# Nanobody design against a PIN domain nuclease

Target, a PIN domain nuclease from the DPANN group: MENNICLDTDFLVAFLRNDPEAVQWIKQNEEKCTLATTTINLFELHHGAAKSNKKEQNKEKVNQLGQRLIQLTLSAKSAEKAGELLAHLEKTGQPIHIKDILIGSITLAEGFAVKTNNKKHFERIDGLNVL

Starting nanobody, numbered sequentially: QVQLVESGGGLVQAGGSLRLSCAASGRTFQQYAYGWFRQAPGKEREFVAAIGSLLGSTYYADSVKGRFTISRDNAKNTVYLQMNSLKPEDTAVYYCAAAQRNRGSIRDPDAYPYWGQGTQVTVSS

The two are predicted to dock like this:
Amino acid sequence: MENNICLDTDFLVAFLRNDPEAVQWIKQNEEKCTLATTTINLFELHHGAAKSNKKEQNKEKVNQLGQRLIQLTLSAKSAEKAGELLAHLEKTGQPIHIKDILIGSITLAEGFAVKTNNKKHFERIDGLNVL
Amino acid sequence: QVQLVESGGGLVQAGGSLRLSCAASGRTFQQYAYGWFRQAPGKEREFVAAIGSLLGSTYYADSVKGRFTISRDNAKNTVYLQMNSLKPEDTAVYYCAAAQRNRGSIRDPDAYPYWGQGTQVTVSS
Repeated sequence: MENNICLDTDFLVAFLRNDPEAVQWIKQNEEKCTLATTTINLFELHHGAAKSNKKEQNKEKVNQLGQRLIQLTLSAKSAEKAGELLAHLEKTGQPIHIKDILIGSITLAEGFAVKTNNKKHFERIDGLNVL
Repeated sequence: QVQLVESGGGLVQAGGSLRLSCAASGRTFQQYAYGWFRQAPGKEREFVAAIGSLLGSTYYADSVKGRFTISRDNAKNTVYLQMNSLKPEDTAVYYCAAAQRNRGSIRDPDAYPYWGQGTQVTVSS
């Protein structure tokens, strides 16, 4: 069982909306696991909050959620890994969104698995355990 | 940052009950996970019970399930451990612990950066 788990944006949105599967997953894993997200994921959540009809309420929800998780950052090491991986995927004709390469590379460099509701976003990243 | 003070320990006969309190001071009481741990003489500190930070779910060591209940009162910034059907084996110093972030197992003392000074519970035969 993976003990270090990074929560992707789509999973966190589901959790904030009280989706039963997301809530149950947290109940099963918060006891045993280090739970994190990346600052790229927090950027996405804040972008969504700023575009919403309830900007201040949603900003506060994102801030509170972020304070309860380990926050993984883009380091010099993970930036190098992300750049190399992006160049490789471009050379082999496997396009990937910049946010997914950053999230996946941070997660991989820190030794975390990624929990996501859309595994296709990360399947091209060798060595990354996708949950 | 949080400071924790335990109270409510004492001497009790087997089969009896005690309620431990852990008063928390500092910011954001509601955003912390809280745990109770205990340490008997000559033994390692062991997990008793916890409340998680994300959902407020409760978790228990197998040895105390059904007898102990962890709870919290947000108005009083206090965490409780209700201990029923006490056994001599429950004799220990009981510690309250807190963590803001989910780091490692909630059952692992190393997951908690903040600790109280402990309160003695003694269960006589």

All structures and binding effects here come from computation, not measurement.

## Candidate 1

Is Leu54Phe + Arg101Phe + Ser105Pro an improvement on the starting design?

Prediction: No, a step backward.

Originally, binder Leu54 in CDR2 rests against target Ile26 and Arg68. In CDR3, Arg101 hydrogen-bonds to the target backbone at Gln67 and Leu69, and Ser105 at Glu31. Phenylalanine and proline side chains cannot make those bonds, but the variant has no reliable placement, so the cause is uncertain.

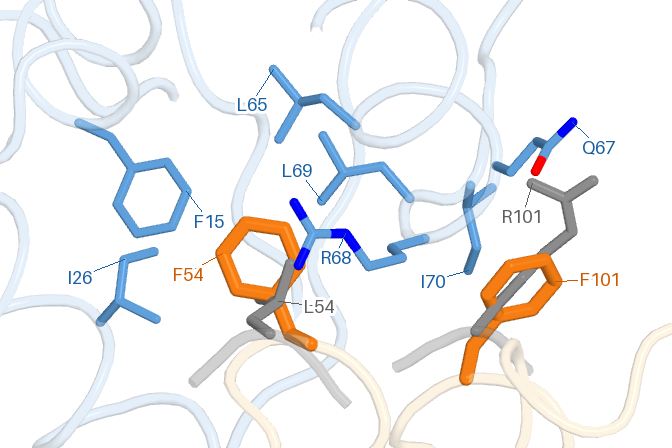
Leu54Phe and Arg101Phe near target Phe15, Ile26, Arg68 and Ile70, with old side chains gray, new ones orange and target residues blue. Only one of the repeated predictions is pictured each time, with dashes for its possible hydrogen bonds; the discussion ignores those that don't recur across predictions.

## Candidate 2

Would Asn102Leu bind better or worse than the running best?

Prediction: Better, and it is kept.

Binder Asn102 in CDR3 hydrogen-bonds to the backbone of target Glu30 and Leu35. Leucine gives up both bonds and only grazes Thr34 and Ile70. Meanwhile, binder Ser53 gains contact with target Arg68, and Arg101 with Gln67. The benefit may come from neighbors settling, since leucine's own contacts do not explain it.

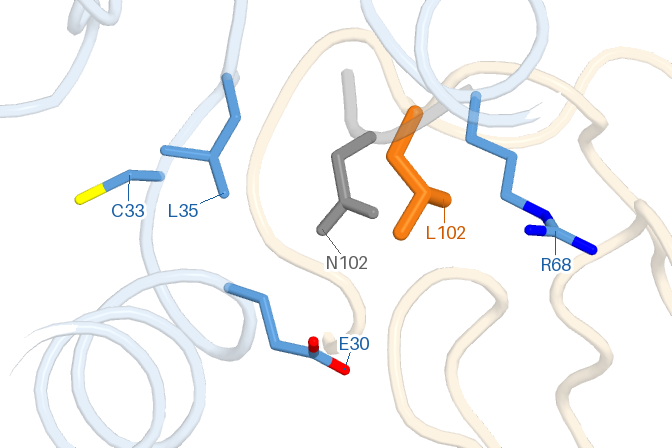
Asn102Leu with target Glu30, Cys33, Leu35 and Arg68.

## Candidate 3

True or false: Ile106Asn binds less tightly than the running best.

Prediction: False; binding is roughly equal, and the swap is dropped.

Both residues at this CDR3 position lie against target Glu31 and bond to it backbone to backbone, which may explain the tolerance. The binder shifts, its Gln30 and Gln31 gaining hydrogen bonds while its Tyr59 loses one to target Glu30.

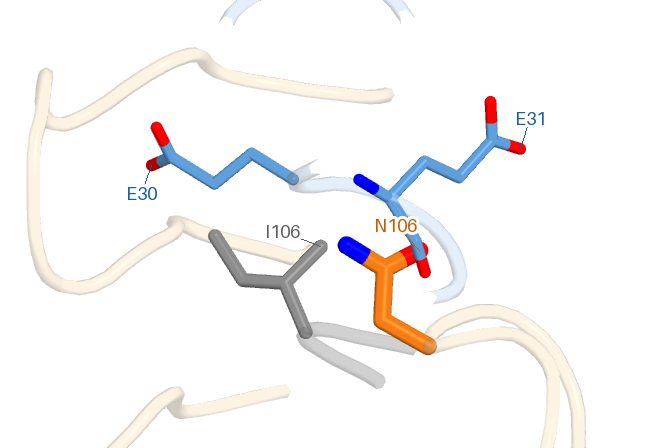
Ile106Asn with target Glu30 and Glu31.

## Candidate 4

Does Ser57Gly + Ser105Asp strengthen, weaken or preserve binding?

Prediction: Weakens it greatly, by this estimate.

Binder Ser57 in CDR2 only brushes target Lys27 and Glu30, while Ser105 bonds to the backbone of Glu31. The variant cannot be placed with confidence. Aspartate may be repelled by the target's glutamates, or glycine may loosen CDR2.

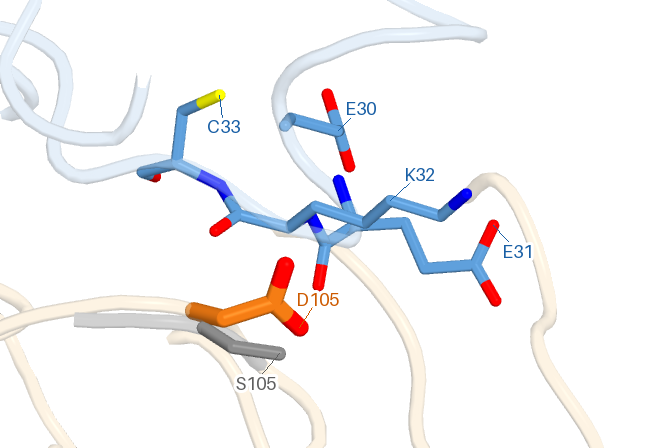
Ser105Asp, laid onto the earlier pose, with target Glu30, Glu31 and Lys32.

## Candidate 5

With Gln31Leu + Arg107Leu, would the complex be more or less stable?

Prediction: Less stable.

In CDR1, binder Leu31 extends glutamine's contact with target Gln67 to Gln64 and Arg68. In CDR3, Leu107 still touches target Glu31 but loses arginine's salt bridge, and binder Tyr59 and Ile106 lose hydrogen bonds too. The added packing apparently cannot repay these polar losses.

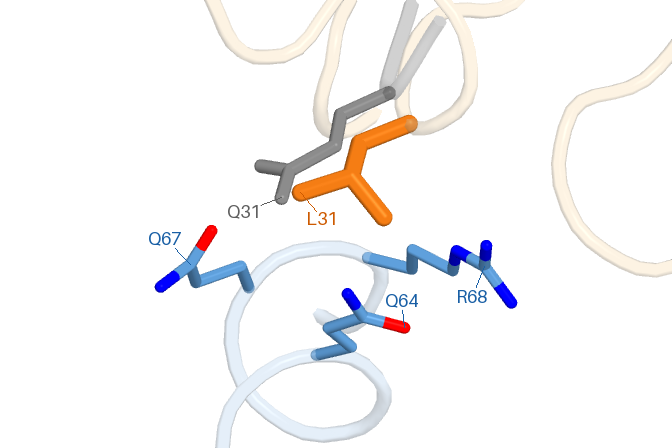
Gln31Leu with target Gln64, Gln67 and Arg68.

## Candidate 6

Does Gln100Arg + Asp108Glu improve on the running best?

Prediction: No, it is roughly equal, and neither swap is kept.

Binder Gln100 in CDR3 skims target Gln67 and Arg68, whereas the longer arginine lies against Ile70. Position 108 makes no lasting contact either way. As the binder shifts, its Gln30 gains a hydrogen bond while Tyr59 and Arg101 each lose one, so the changes may cancel.

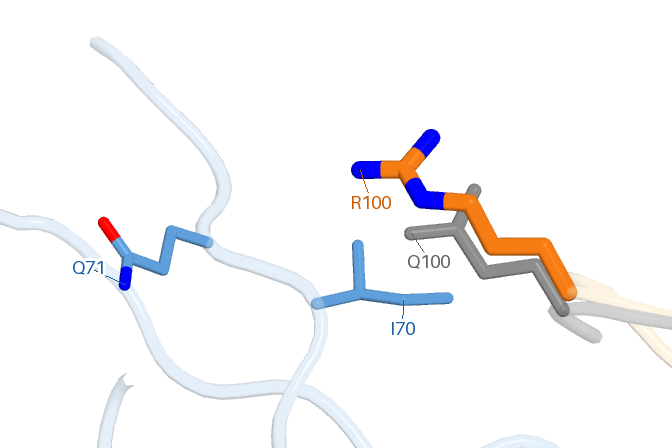
Gln100Arg with target Ile70 and Gln71, the old binder laid onto the new pose.

## Candidate 7

Would Ser57Arg + Arg101Gln + Gly104Val bind better or worse than the running best?

Prediction: Far worse.

Binder Arg101 lies along target Gln67 to Ile70, making hydrogen bonds that the shorter glutamine might not reach. Gly104 in CDR3 bonds through its backbone to target Thr34, where valine could distort the loop. Position 57 gains bulk and charge near target Lys27. No dependable pose emerges to separate these possibilities.

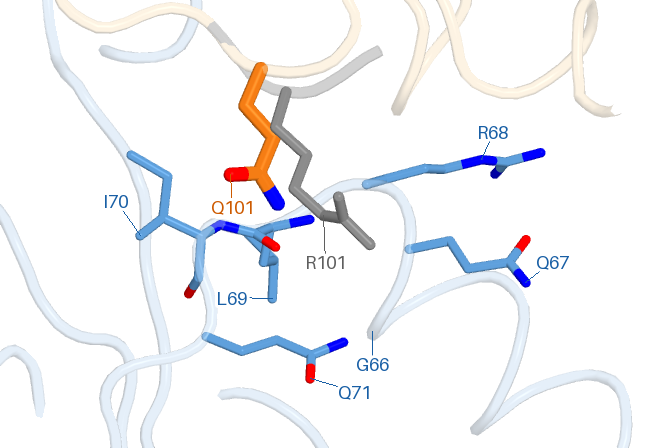
Arg101Gln with target Gln67, Arg68, Leu69 and Ile70.

## Candidate 8

True or false: Gln30Gly + Gln100Arg binds less tightly than the running best.

Prediction: False; it binds more tightly, and both swaps are kept.

Binder Arg100 again reaches target Ile70, while position 30 in CDR1 stays marginal. The binder moves, and its Gln31 now hydrogen-bonds to the backbone of target Gln67 and Leu69, though Ser53, Leu54 and Tyr59 lose contacts. Glycine may let CDR1 fit more closely, but neither swap is tested alone.

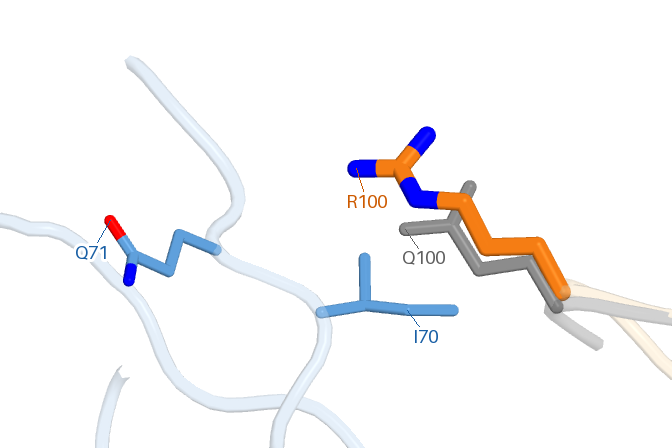
Gln100Arg with target Ile70 and Gln71, the old binder laid onto the new pose.

## Candidate 9

Does Arg101Tyr strengthen, weaken or preserve binding?

Prediction: Strengthens it, by this estimate, so tyrosine stays.

In the shifted pose, binder Arg101 touches target Thr34 and Phe112 and forms a salt bridge with Glu110. Tyrosine gives up the bridge, keeps the other two contacts and adds Ile70. A ring seems to suit this largely nonpolar patch. The phenylalanine in candidate 1 is no fair comparison, having come with other swaps and before the shift.

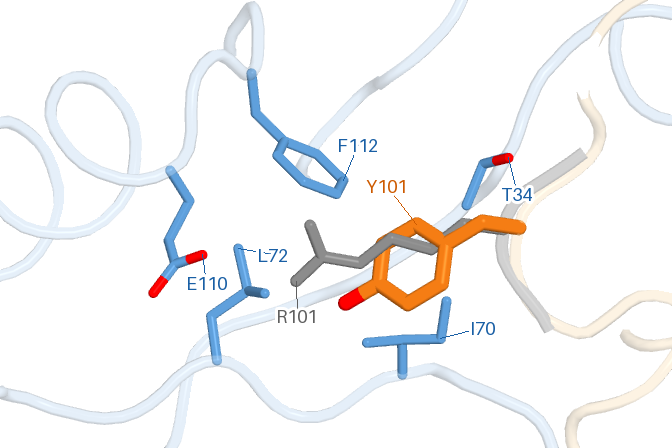
Arg101Tyr with target Thr34, Ile70, Glu110 and Phe112.

## Candidate 10

With Leu54Tyr + Gly104Tyr, would the complex be more or less stable?

Prediction: Much less stable.

Binder Leu54 now nestles among target Phe15, Ile26, Leu35 and Leu69. Tyrosine loses Leu35, reaches Leu65 and Arg68, and trades a backbone bond to Arg68 for one to Glu30. Tyr104 loses glycine's faint contact with target Glu31 and Lys32. Crowding at 54 or strain at 104 is plausible, but the contacts leave so large a drop unexplained.

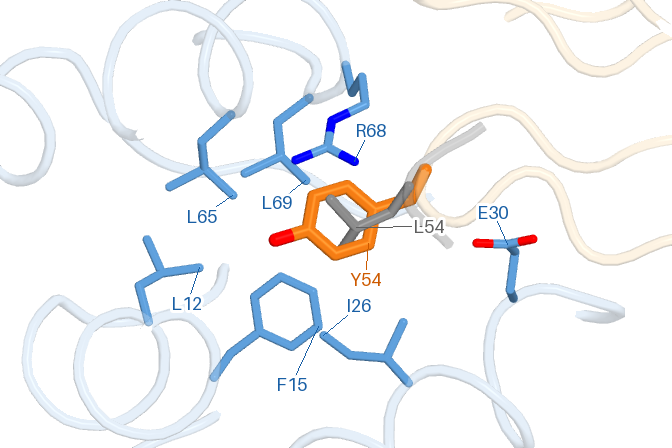
Leu54Tyr with target Phe15, Ile26, Leu65, Arg68 and Leu69.

## Candidate 11

Is Pro113Asp an improvement on the running best?

Prediction: No, roughly equal, so proline stays.

Neither residue at this CDR3 position in the binder makes steady contact with the target, which probably explains why the added charge matters little.

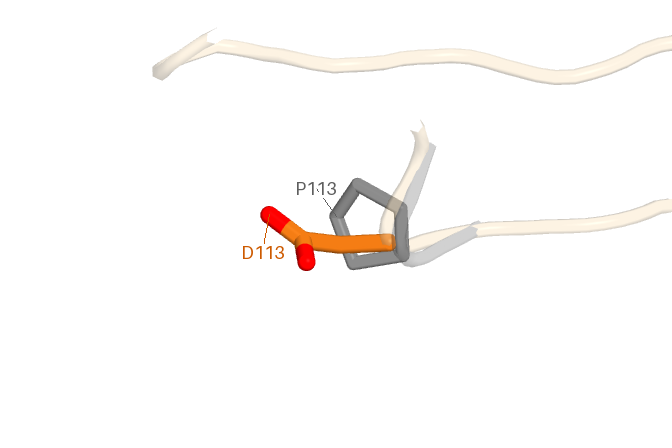
Pro113Asp, with no target residue near enough to draw.

## Candidate 12

Would Ser57Gly + Gly104Ser + Ser105Thr bind better or worse than the running best?

Prediction: Far worse.

Binder Ser57 now sits against target Glu30 and bonds to it through its backbone, while Gly104 and Ser105 just brush Glu31 and Lys32. The variant has no trustworthy placement. Even these modest swaps may alter the shapes of the two loops.

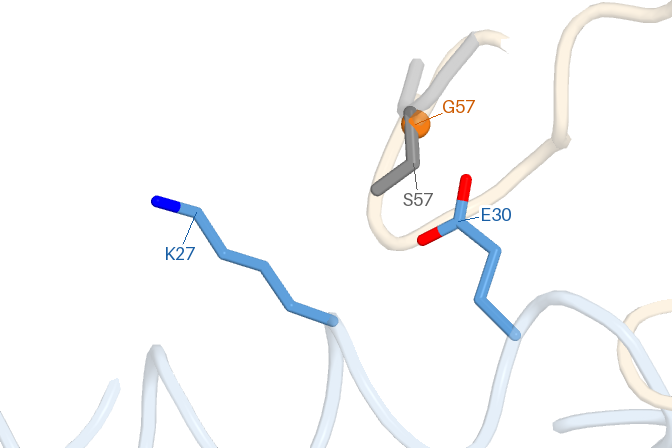
Ser57Gly, laid onto the earlier pose, with target Lys27 and Glu30.

## Candidate 13

True or false: Ser57Lys + Arg100Tyr binds less tightly than the running best.

Prediction: True, far less tightly.

The swaps replace binder Ser57 against target Glu30 and Arg100 against Ile70. Lysine beside a glutamate and a ring beside an isoleucine both sound reasonable, yet no convincing pose results. The space at 57 may favor serine, although position 100 could equally be responsible.

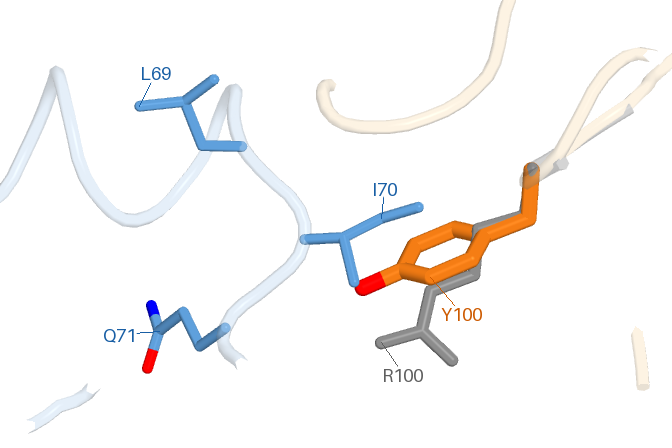
Arg100Tyr, laid onto the earlier pose, with target Leu69, Ile70 and Gln71.

## Candidate 14

Does Ser53Tyr + Leu54Asn + Tyr59Phe strengthen, weaken or preserve binding?

Prediction: Weakens it sharply, by this estimate.

All three swaps fall in CDR2. Asparagine puts a polar group where binder Leu54 meets nonpolar target residues, and phenylalanine lacks the hydroxyl with which Tyr59 bonds to the backbone of target Glu31. Tyrosine adds bulk where Ser53 grazes target Glu30 and Arg68. Any could contribute, and the binder's position is left unresolved.

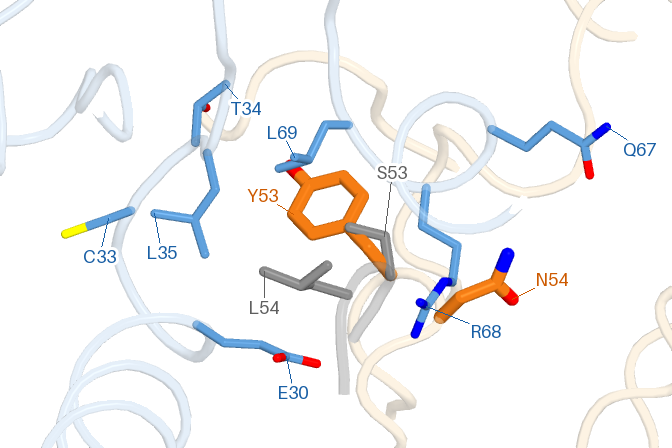
Leu54Asn and Ser53Tyr, laid onto the earlier pose, with target Glu30, Leu35, Arg68 and Leu69.

## Candidate 15

With Tyr34Phe + Ile106Leu + Pro113Asp, would the complex be more or less stable?

Prediction: More stable, and all three are kept.

Binder Leu106 retains isoleucine's packing and backbone bond with target Glu31, while positions 34 (CDR1) and 113 stay out of steady contact. Binder Leu102 gains contact with target Lys32, and Ser105 a hydrogen bond to Glu31, suggesting a better-seated CDR3. Pro113Asp alone was neutral, but the credit cannot be assigned to one swap.

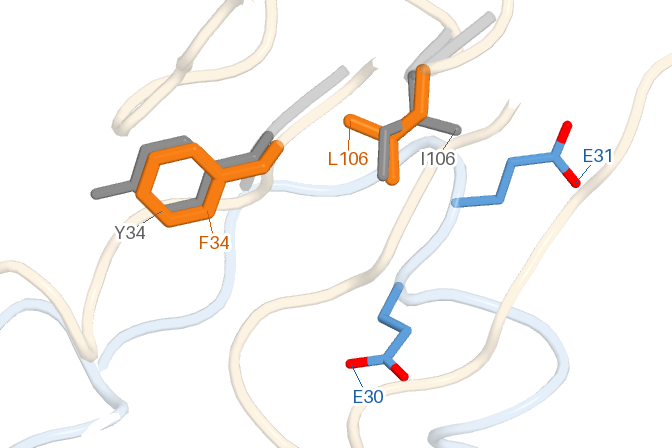
Ile106Leu and Tyr34Phe with target Glu30 and Glu31.

## Candidate 16

Does Thr28Gly + Ala111Ser improve on the running best?

Prediction: No, roughly equal, and neither is kept.

Binder positions 28 in CDR1 and 111 in CDR3 have no sustained target contact before or after, consistent with the lack of effect.

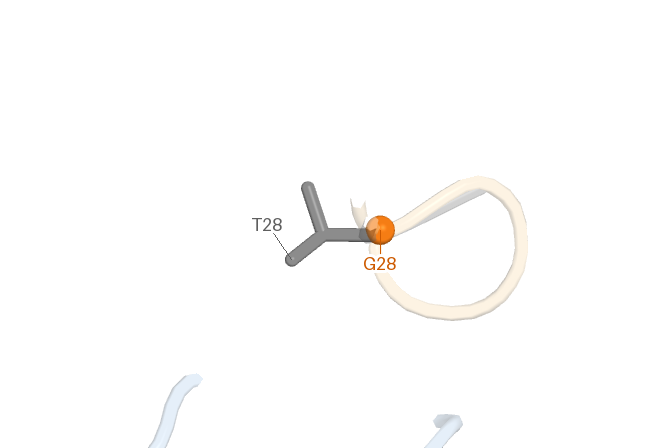
Thr28Gly, with no target residue near enough to draw.

## The final design

Candidate 15 is the overall best, predicted to bind far better than the start, with a confidently modelled interface. It carries Gln30Gly + Tyr34Phe + Gln100Arg + Arg101Tyr + Asn102Leu + Ile106Leu + Pro113Asp.

Final sequence: QVQLVESGGGLVQAGGSLRLSCAASGRTFGQYAFGWFRQAPGKEREFVAAIGSLLGSTYYADSVKGRFTISRDNAKNTVYLQMNSLKPEDTAVYYCAAARYLRGSLRDPDAYDYWGQGTQVTVSS

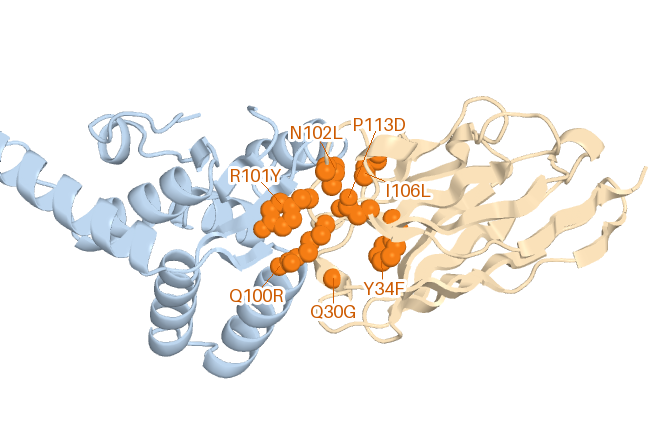
The final complex, with the target pale blue, the binder pale orange and side chains that differ from the start as orange spheres.

## What this target wants

The predictions favor nonpolar packing in two places. Binder Leu54 and Leu55 cover target Phe15 and Ile26, with Leu54 also reaching Leu35 and Leu69. Binder Tyr101 lays a ring against target Thr34, Ile70 and Phe112, flanked by the long Arg100 on Ile70 and Leu102 on Lys32.

Polar partners are favored around these patches. Binder residues 54 to 57 hydrogen-bond to target Glu30. Target Glu31 takes a hydrogen bond from Ser105, a backbone bond from Leu106 and a salt bridge from Arg107, with Tyr59 alongside. Binder Gln31 holds the target backbone at Gln67 and Leu69.

The predictions argue against aromatic or polar swaps at binder Leu54, replacing Ser57, Gly104 or Ser105, and making Gln31 and Arg107 nonpolar together. Each warning rests on combined swaps, so none establishes a single cause.